Shaping a small helical binder for a ProQ/FINO protein

A phenylalanine sits on one helix of this target, a ProQ/FINO family protein from Rhodoblastus acidophilus, at one end of the site covered by a 64-residue minibinder. The binder's first and third helices formed the interface. All structures and binding effects described here were computed, not measured.

Target: MNKTAKARCNAARDLLHAKWPTAFAGRGCSKKPLAIGITKQIMTELPEIGFHRLTAALSDYCSGPTYLRNVIEGAPRVGLDGRPCGVVSPDEASYAAQRLADWKTHRDAKSVERAAQ

Starting binder: QSEQEKKLEKLLTFLLRQYFGEAPKKIVQLFIEYVKKYRKEGESLEEAWDDNKEDIFEKMEPYF

Folding the sequences together gives this model.
């Protein structure tokens, strides 16, 4: 992702964290699994963020290792109010574990490649 | 379907279910078609998704 697009996603994530600090962790922090379908409530309460900016920022939020490591079967999901709202399903946990493993493999291969340059 | 396309399909299914509670197959495939349209020479499909997801969501907004 280029610098400008990354900056827009980071700004949107900072806005989400500022507005709902019990739901959204700050950048680099451990992130609770989010309630399923959370975007509808966000768009109602913060329409100025915009649909495409929100969903792109959530894609960054939910795709990284600090989120995926907590997507474990039966783990509670957090709503915007910080209260439990649903749980992580077996299928979601399976995907998250696979993606996290792939990320670690790619990171380790990249470290070896850089050391050899 | 290629390995990259299968991986992207799984990622999009995971993300859309979280945001909207569902990931209909037709919608996931439309996202993938947009990713292919935005894909630059030398990019993987996931890289193209990551570079263009904001623009793709803008195109896809009427479906939600």

Each mutant was built on the running best and compared with it. Mutations always refer to the binder.

1. F14→L/D50→E/E54→D. F14, in helix 1, lay against the target's L68, E92 and Y95. In helix 3, D50 hydrogen-bonded to the target's M1 backbone, while E54 touched its H52, R53 and A56 and salt-bridged its R8. These mutations severely undermined the predicted interaction. L14 kept only Y95, E50 had no steady partner, and the shorter D54 lost the salt bridge. Any of these losses could have contributed.

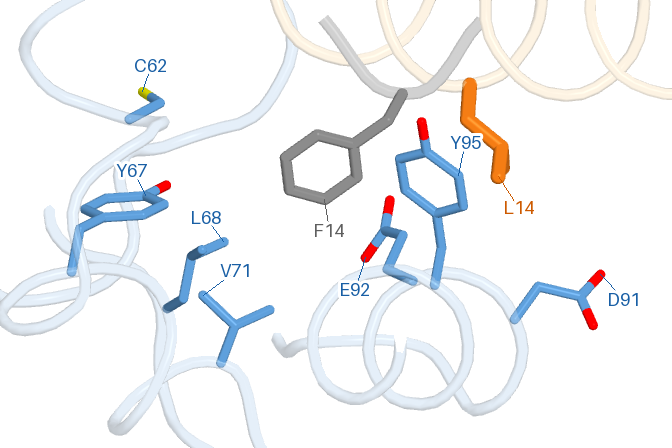
F14→L near the target's L68, E92 and Y95, with the old side chain gray, the new one orange and target residues blue. Here and below, any dashes link polar atoms that lie close in one sampled model; the text goes by what most predictions agree on, which may be fewer bonds.

2. F14→K/Y19→E/E46→L. Besides F14, this changed Y19, which nestled against the target's T39, L58 and S59, and E46, which paired with its R99. One would expect this mutant to bind far more weakly than the running best. It could not be placed reliably on the target. Putting charges into two aromatic positions while removing a salt bridge was probably too costly.

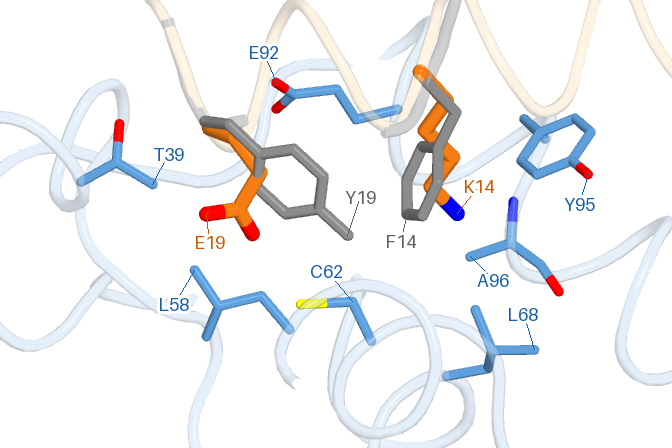
Y19→E and F14→K, laid onto the earlier pose, near the target's T39, L58, L68 and Y95.

3. V35→A/R39→K. Neither V35, in helix 2, nor R39, in the following loop, touched the target steadily. The mutant was a stronger predicted binder and became the running best. The new residues also stayed clear of the target, so contacts did not explain the gain.

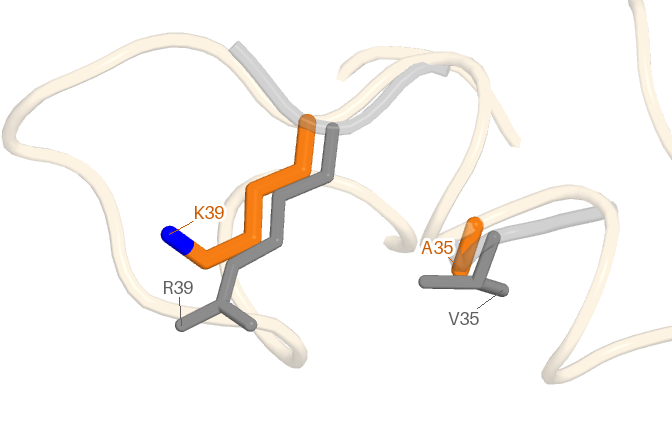
V35→A and R39→K, with no target residue close enough to draw.

4. K10→R/D50→H/E61→Q. K10 rested on the target's Y95, D50 sat near its like-charged D60, and E61 touched its F51. The prediction here was a worse binder. R10 and Q61 kept the same partners, and H50 leaned on the target's M1. Removing a repulsion might have been expected to help, and the contacts offered no clear culprit.

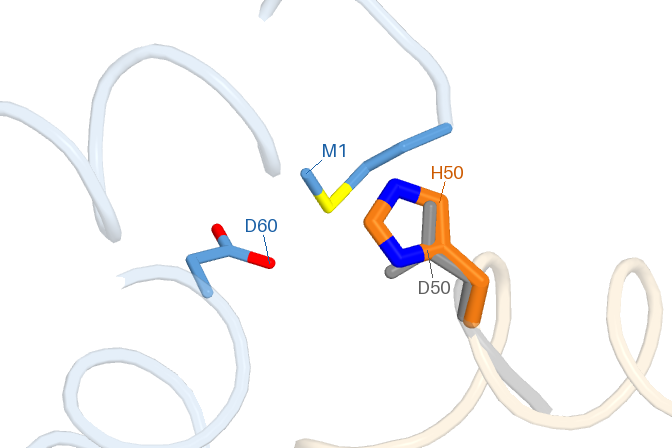
D50→H beside the target's M1 and D60.

5. E58→K. E58, in helix 3, lay against the target's H52. The computation placed this mutant about level with the running best. K58 kept that contact, suggesting that the sign of the charge mattered little here.

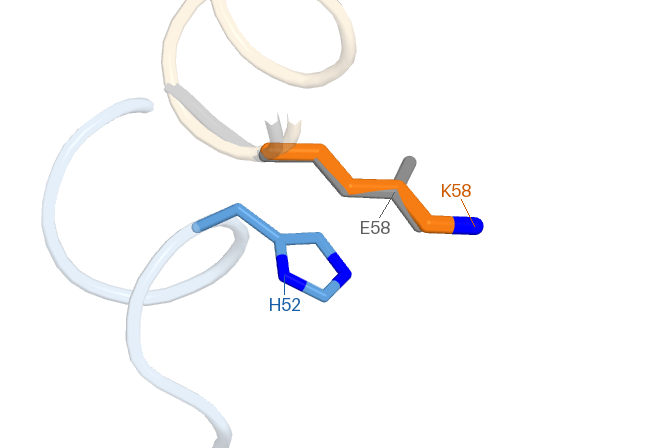
E58→K beside the target's H52.

6. F20→P/E46→A/F57→D. F20 and F57 both covered the target's F51 and T55, with F57 also reaching its H52 and A56. E46 paired with the target's R99. With these mutations, the modelled interaction was badly weakened, and no dependable binding arrangement emerged. Lost aromatic packing, a lost salt bridge and a proline at the end of helix 1 were all plausible causes.

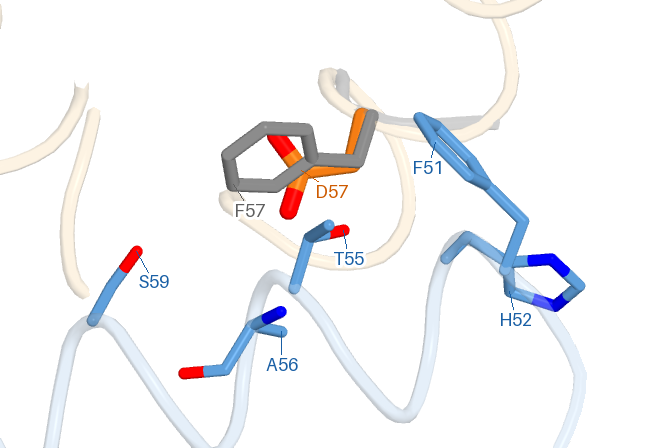
F57→D, laid onto the earlier pose, near the target's F51, H52, T55 and A56.

7. D50→E/F64→P. D50 lay near the target's D60, and the terminal F64 touched its F51. One would expect weaker binding from this mutant. E50 preserved the charge repulsion. P64 still reached F51, but the binder's F57 no longer did, so poorer coverage of that ring may have been responsible.

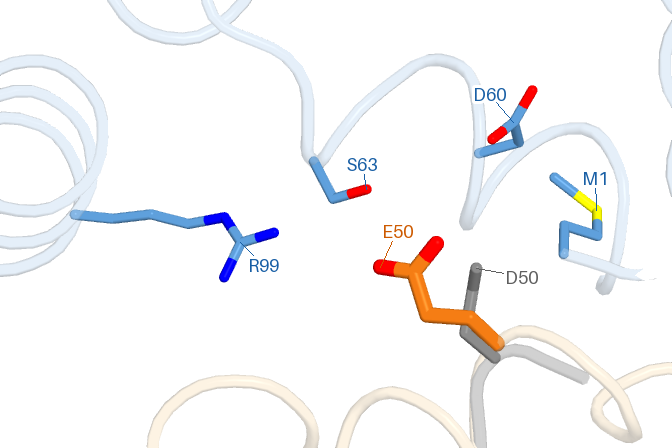
D50→E near the target's M1, D60 and R99.

8. F14→L. This time the ring spanning the target's L68, E92 and Y95 was changed alone. Set against the running best, the mutant was a much weaker predicted binder. L14 again held only Y95, and nearby the binder's L11 lost the target's R99 while Q18 stopped resting on its Y67. Leucine was apparently too small to span this patch, and could by itself account for a drop like that of mutant 1.

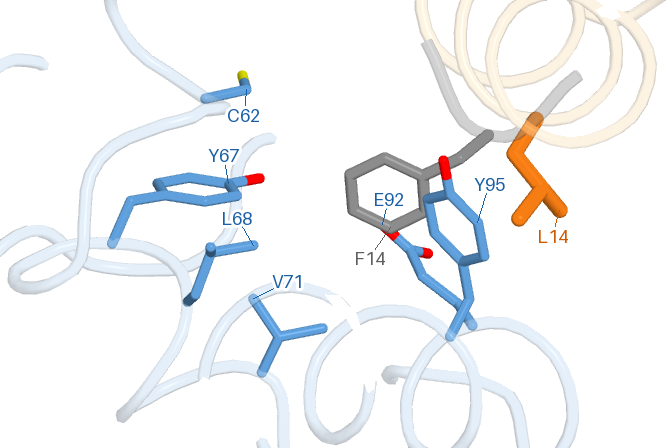
F14→L among the target's Y67, L68, E92 and Y95.

9. K10→R/W49→Y/D50→N. K10 lay on the target's Y95, W49 in helix 3 just grazed its S59, and D50 was near its D60. The prediction was a better binder, and all three mutations were carried forward. R10 stayed on Y95, Y49 hydrogen-bonded to S59, and neutral N50 removed the like-charge pairing. The last two changes looked helpful, although none was tested alone.

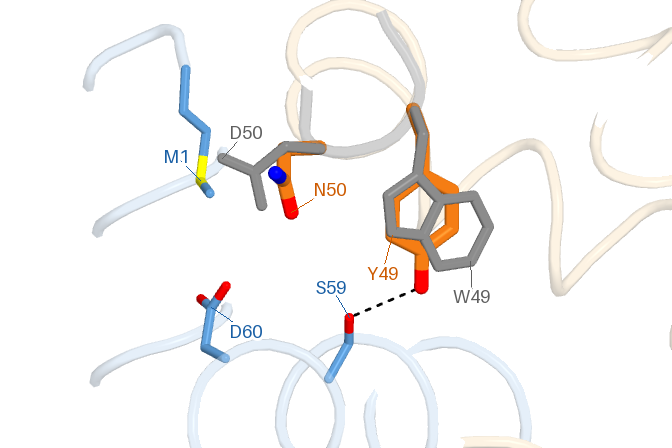
D50→N and W49→Y near the target's M1, S59 and D60.

10. Q4→E. Q4, early in helix 1, had no lasting contact with the target. The computation ranked the mutant alongside the running best, which was kept. E4 likewise found no partner, so the added charge was probably too remote to matter.

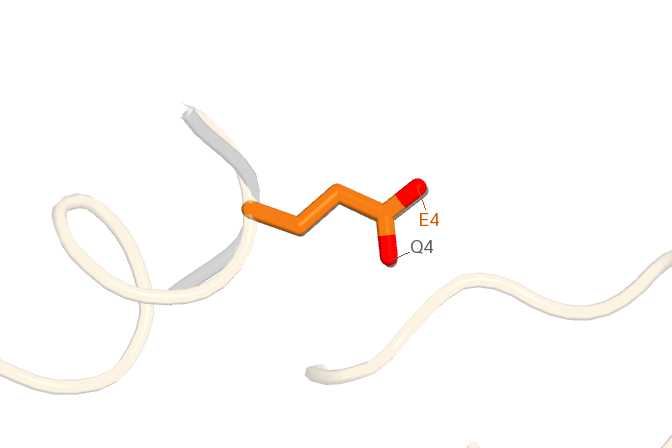
Q4→E, with no target residue close enough to draw.

11. K53→I/E54→T. These helix 3 neighbors formed salt bridges, K53 with the target's D60 and E54 with its R8, and both touched its A56. The mutations sharply undermined the predicted interaction. I53 still lay against the target's A56 and S59, and T54 against its H52, but both bridges were gone. This stretch seemed to need long, charged side chains, and β-branched residues also suit helices poorly.

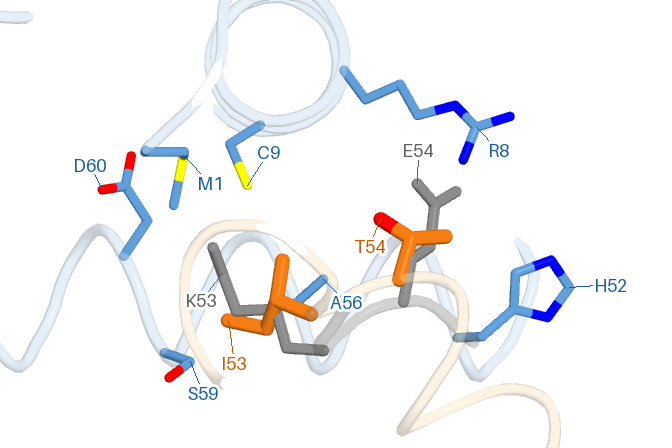
K53→I and E54→T near the target's R8, H52, A56 and D60.

12. G21→A. G21, in the loop after helix 1, brushed the target's I36 and G37. One would expect this mutant to bind far more weakly. A21 still grazed I36, but the binder's Q18 stopped resting on the target's Y67, and Y19 lost its hydrogen bond to the target's T55 backbone. The turn may require a backbone shape that glycine adopts more easily.

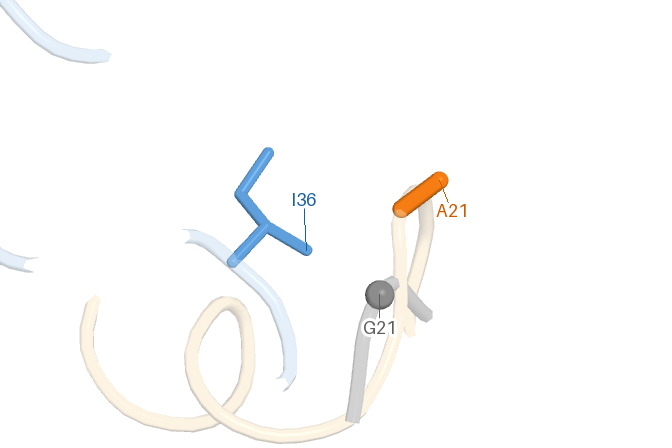
G21→A beside the target's I36.

13. Y19→F. Y19, near the end of helix 1, sat against the target's T39, T55 and L58 and hydrogen-bonded to the backbone of its T55, L58 and S59. The mutant was a stronger predicted binder and became the running best. F19 gave up those bonds but kept its backbone bond to T39, with its ring against T39, L58 and S59. The binder's F20 also regained the target's T55. Burying the hydroxyl had perhaps cost more than its bonds repaid.

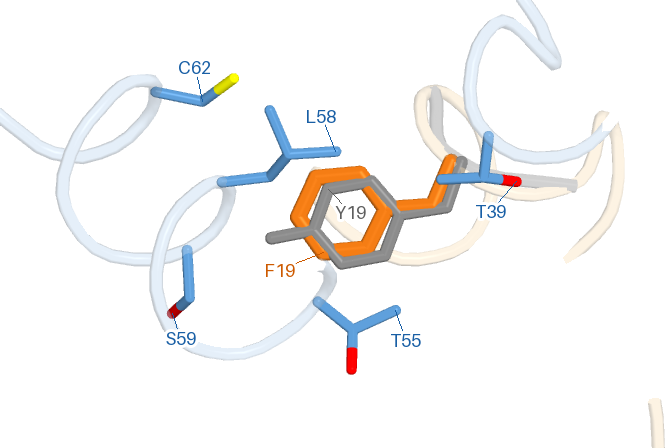
Y19→F among the target's T39, T55, L58 and S59.

14. L11→E/L15→Q. In helix 1, L11 lay against the target's Y95 and R99, and L15 against its S59 and C62. The prediction was a worse binder. E11 gained a salt bridge to R99 and hydrogen bonds to Y95, and Q15 bonded to S59. However, the binder's Y49 lost its bond to S59, and K53 its bridge to the target's D60. The new polar contacts apparently could not offset these losses and the missing leucines.

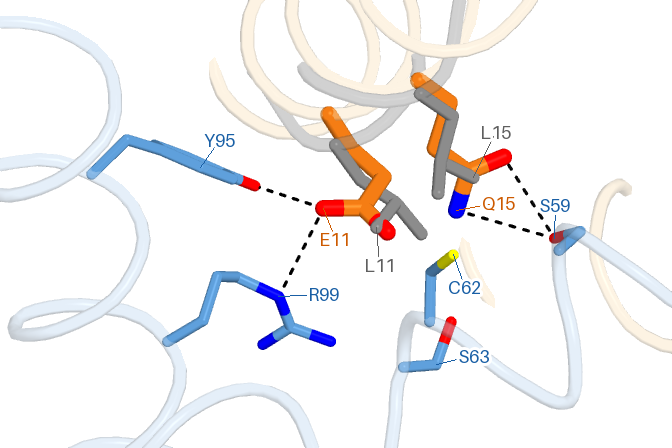
L11→E and L15→Q near the target's S59, C62, Y95 and R99.

15. F19→L/E43→Q/Y49→W. F19 lay against the target's T39, L58 and S59, loop residue E43 had no steady partner, and Y49 bonded to S59. The computation put the mutant about level with the running best, which stayed. L19 touched the target's T55 and L58 and still bonded to T39 through its backbone, Q43 remained free, and W49 only skimmed S59. Position 19 seemed to accept another nonpolar residue, and the Y49 bond looked dispensable in this combination.

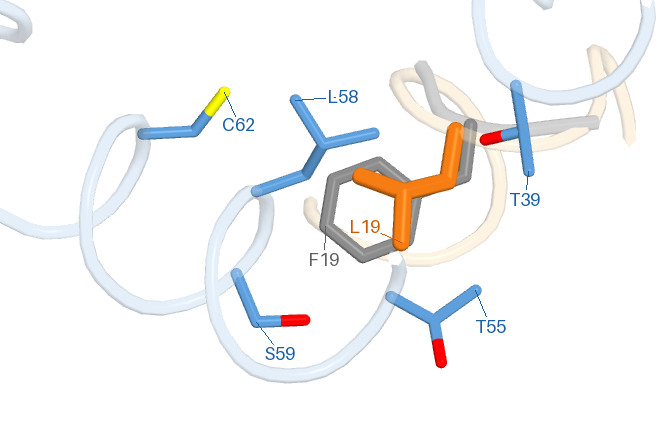
F19→L among the target's T39, T55, L58 and S59.

16. F57→Y. F57, in helix 3, covered the target's F51, H52 and T55. This mutation left the predicted interaction essentially undisturbed and was not kept. Y57 held the same partners and added the target's A56, while the binder's E54 slipped off H52. The ring seemed to do the work, with or without a hydroxyl.

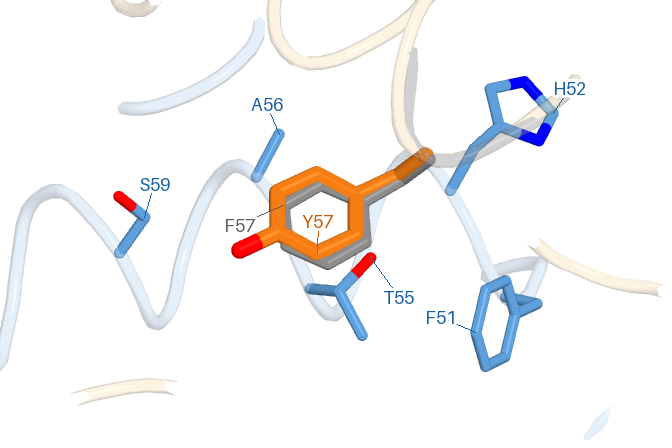
F57→Y near the target's F51, H52, T55 and A56.

The overall best was mutant 13, which carried K10→R/Y19→F/V35→A/R39→K/W49→Y/D50→N. It had a confidently modelled interface and was predicted to bind far better than the starting design.

Final binder: QSEQEKKLERLLTFLLRQFFGEAPKKIVQLFIEYAKKYKKEGESLEEAYNDNKEDIFEKMEPYF

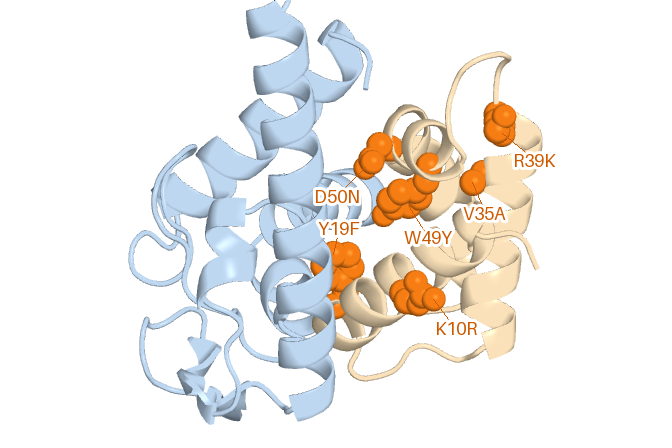
The final complex, with the target pale blue, the binder pale orange and side chains that differ from the start as orange spheres.

For this target, the predictions favored a largely nonpolar face on helix 1: phenylalanine at 14 across the target's L68 and Y95, leucines at 11 and 15, and a nonpolar residue at 19 beside its T39 and L58. Q18 hydrogen-bonded to the target's G37, Y67 and R77, though it was never varied. Around the target's F51, the best design kept aromatic rings at 20, 57 and 64, with tyrosine also acceptable at 57.

The predictions also favored keeping K53 and E54 opposite the target's D60 and R8. E46 paired with its R99 and neutral N50 avoided repelling its D60, but neither was tested alone. Binder positions 4 and 58 tolerated changes in charge. The changes to avoid were shrinking F14, replacing G21 with even alanine, removing the salt bridges at 53 and 54, and trading nonpolar packing for polar or charged side chains.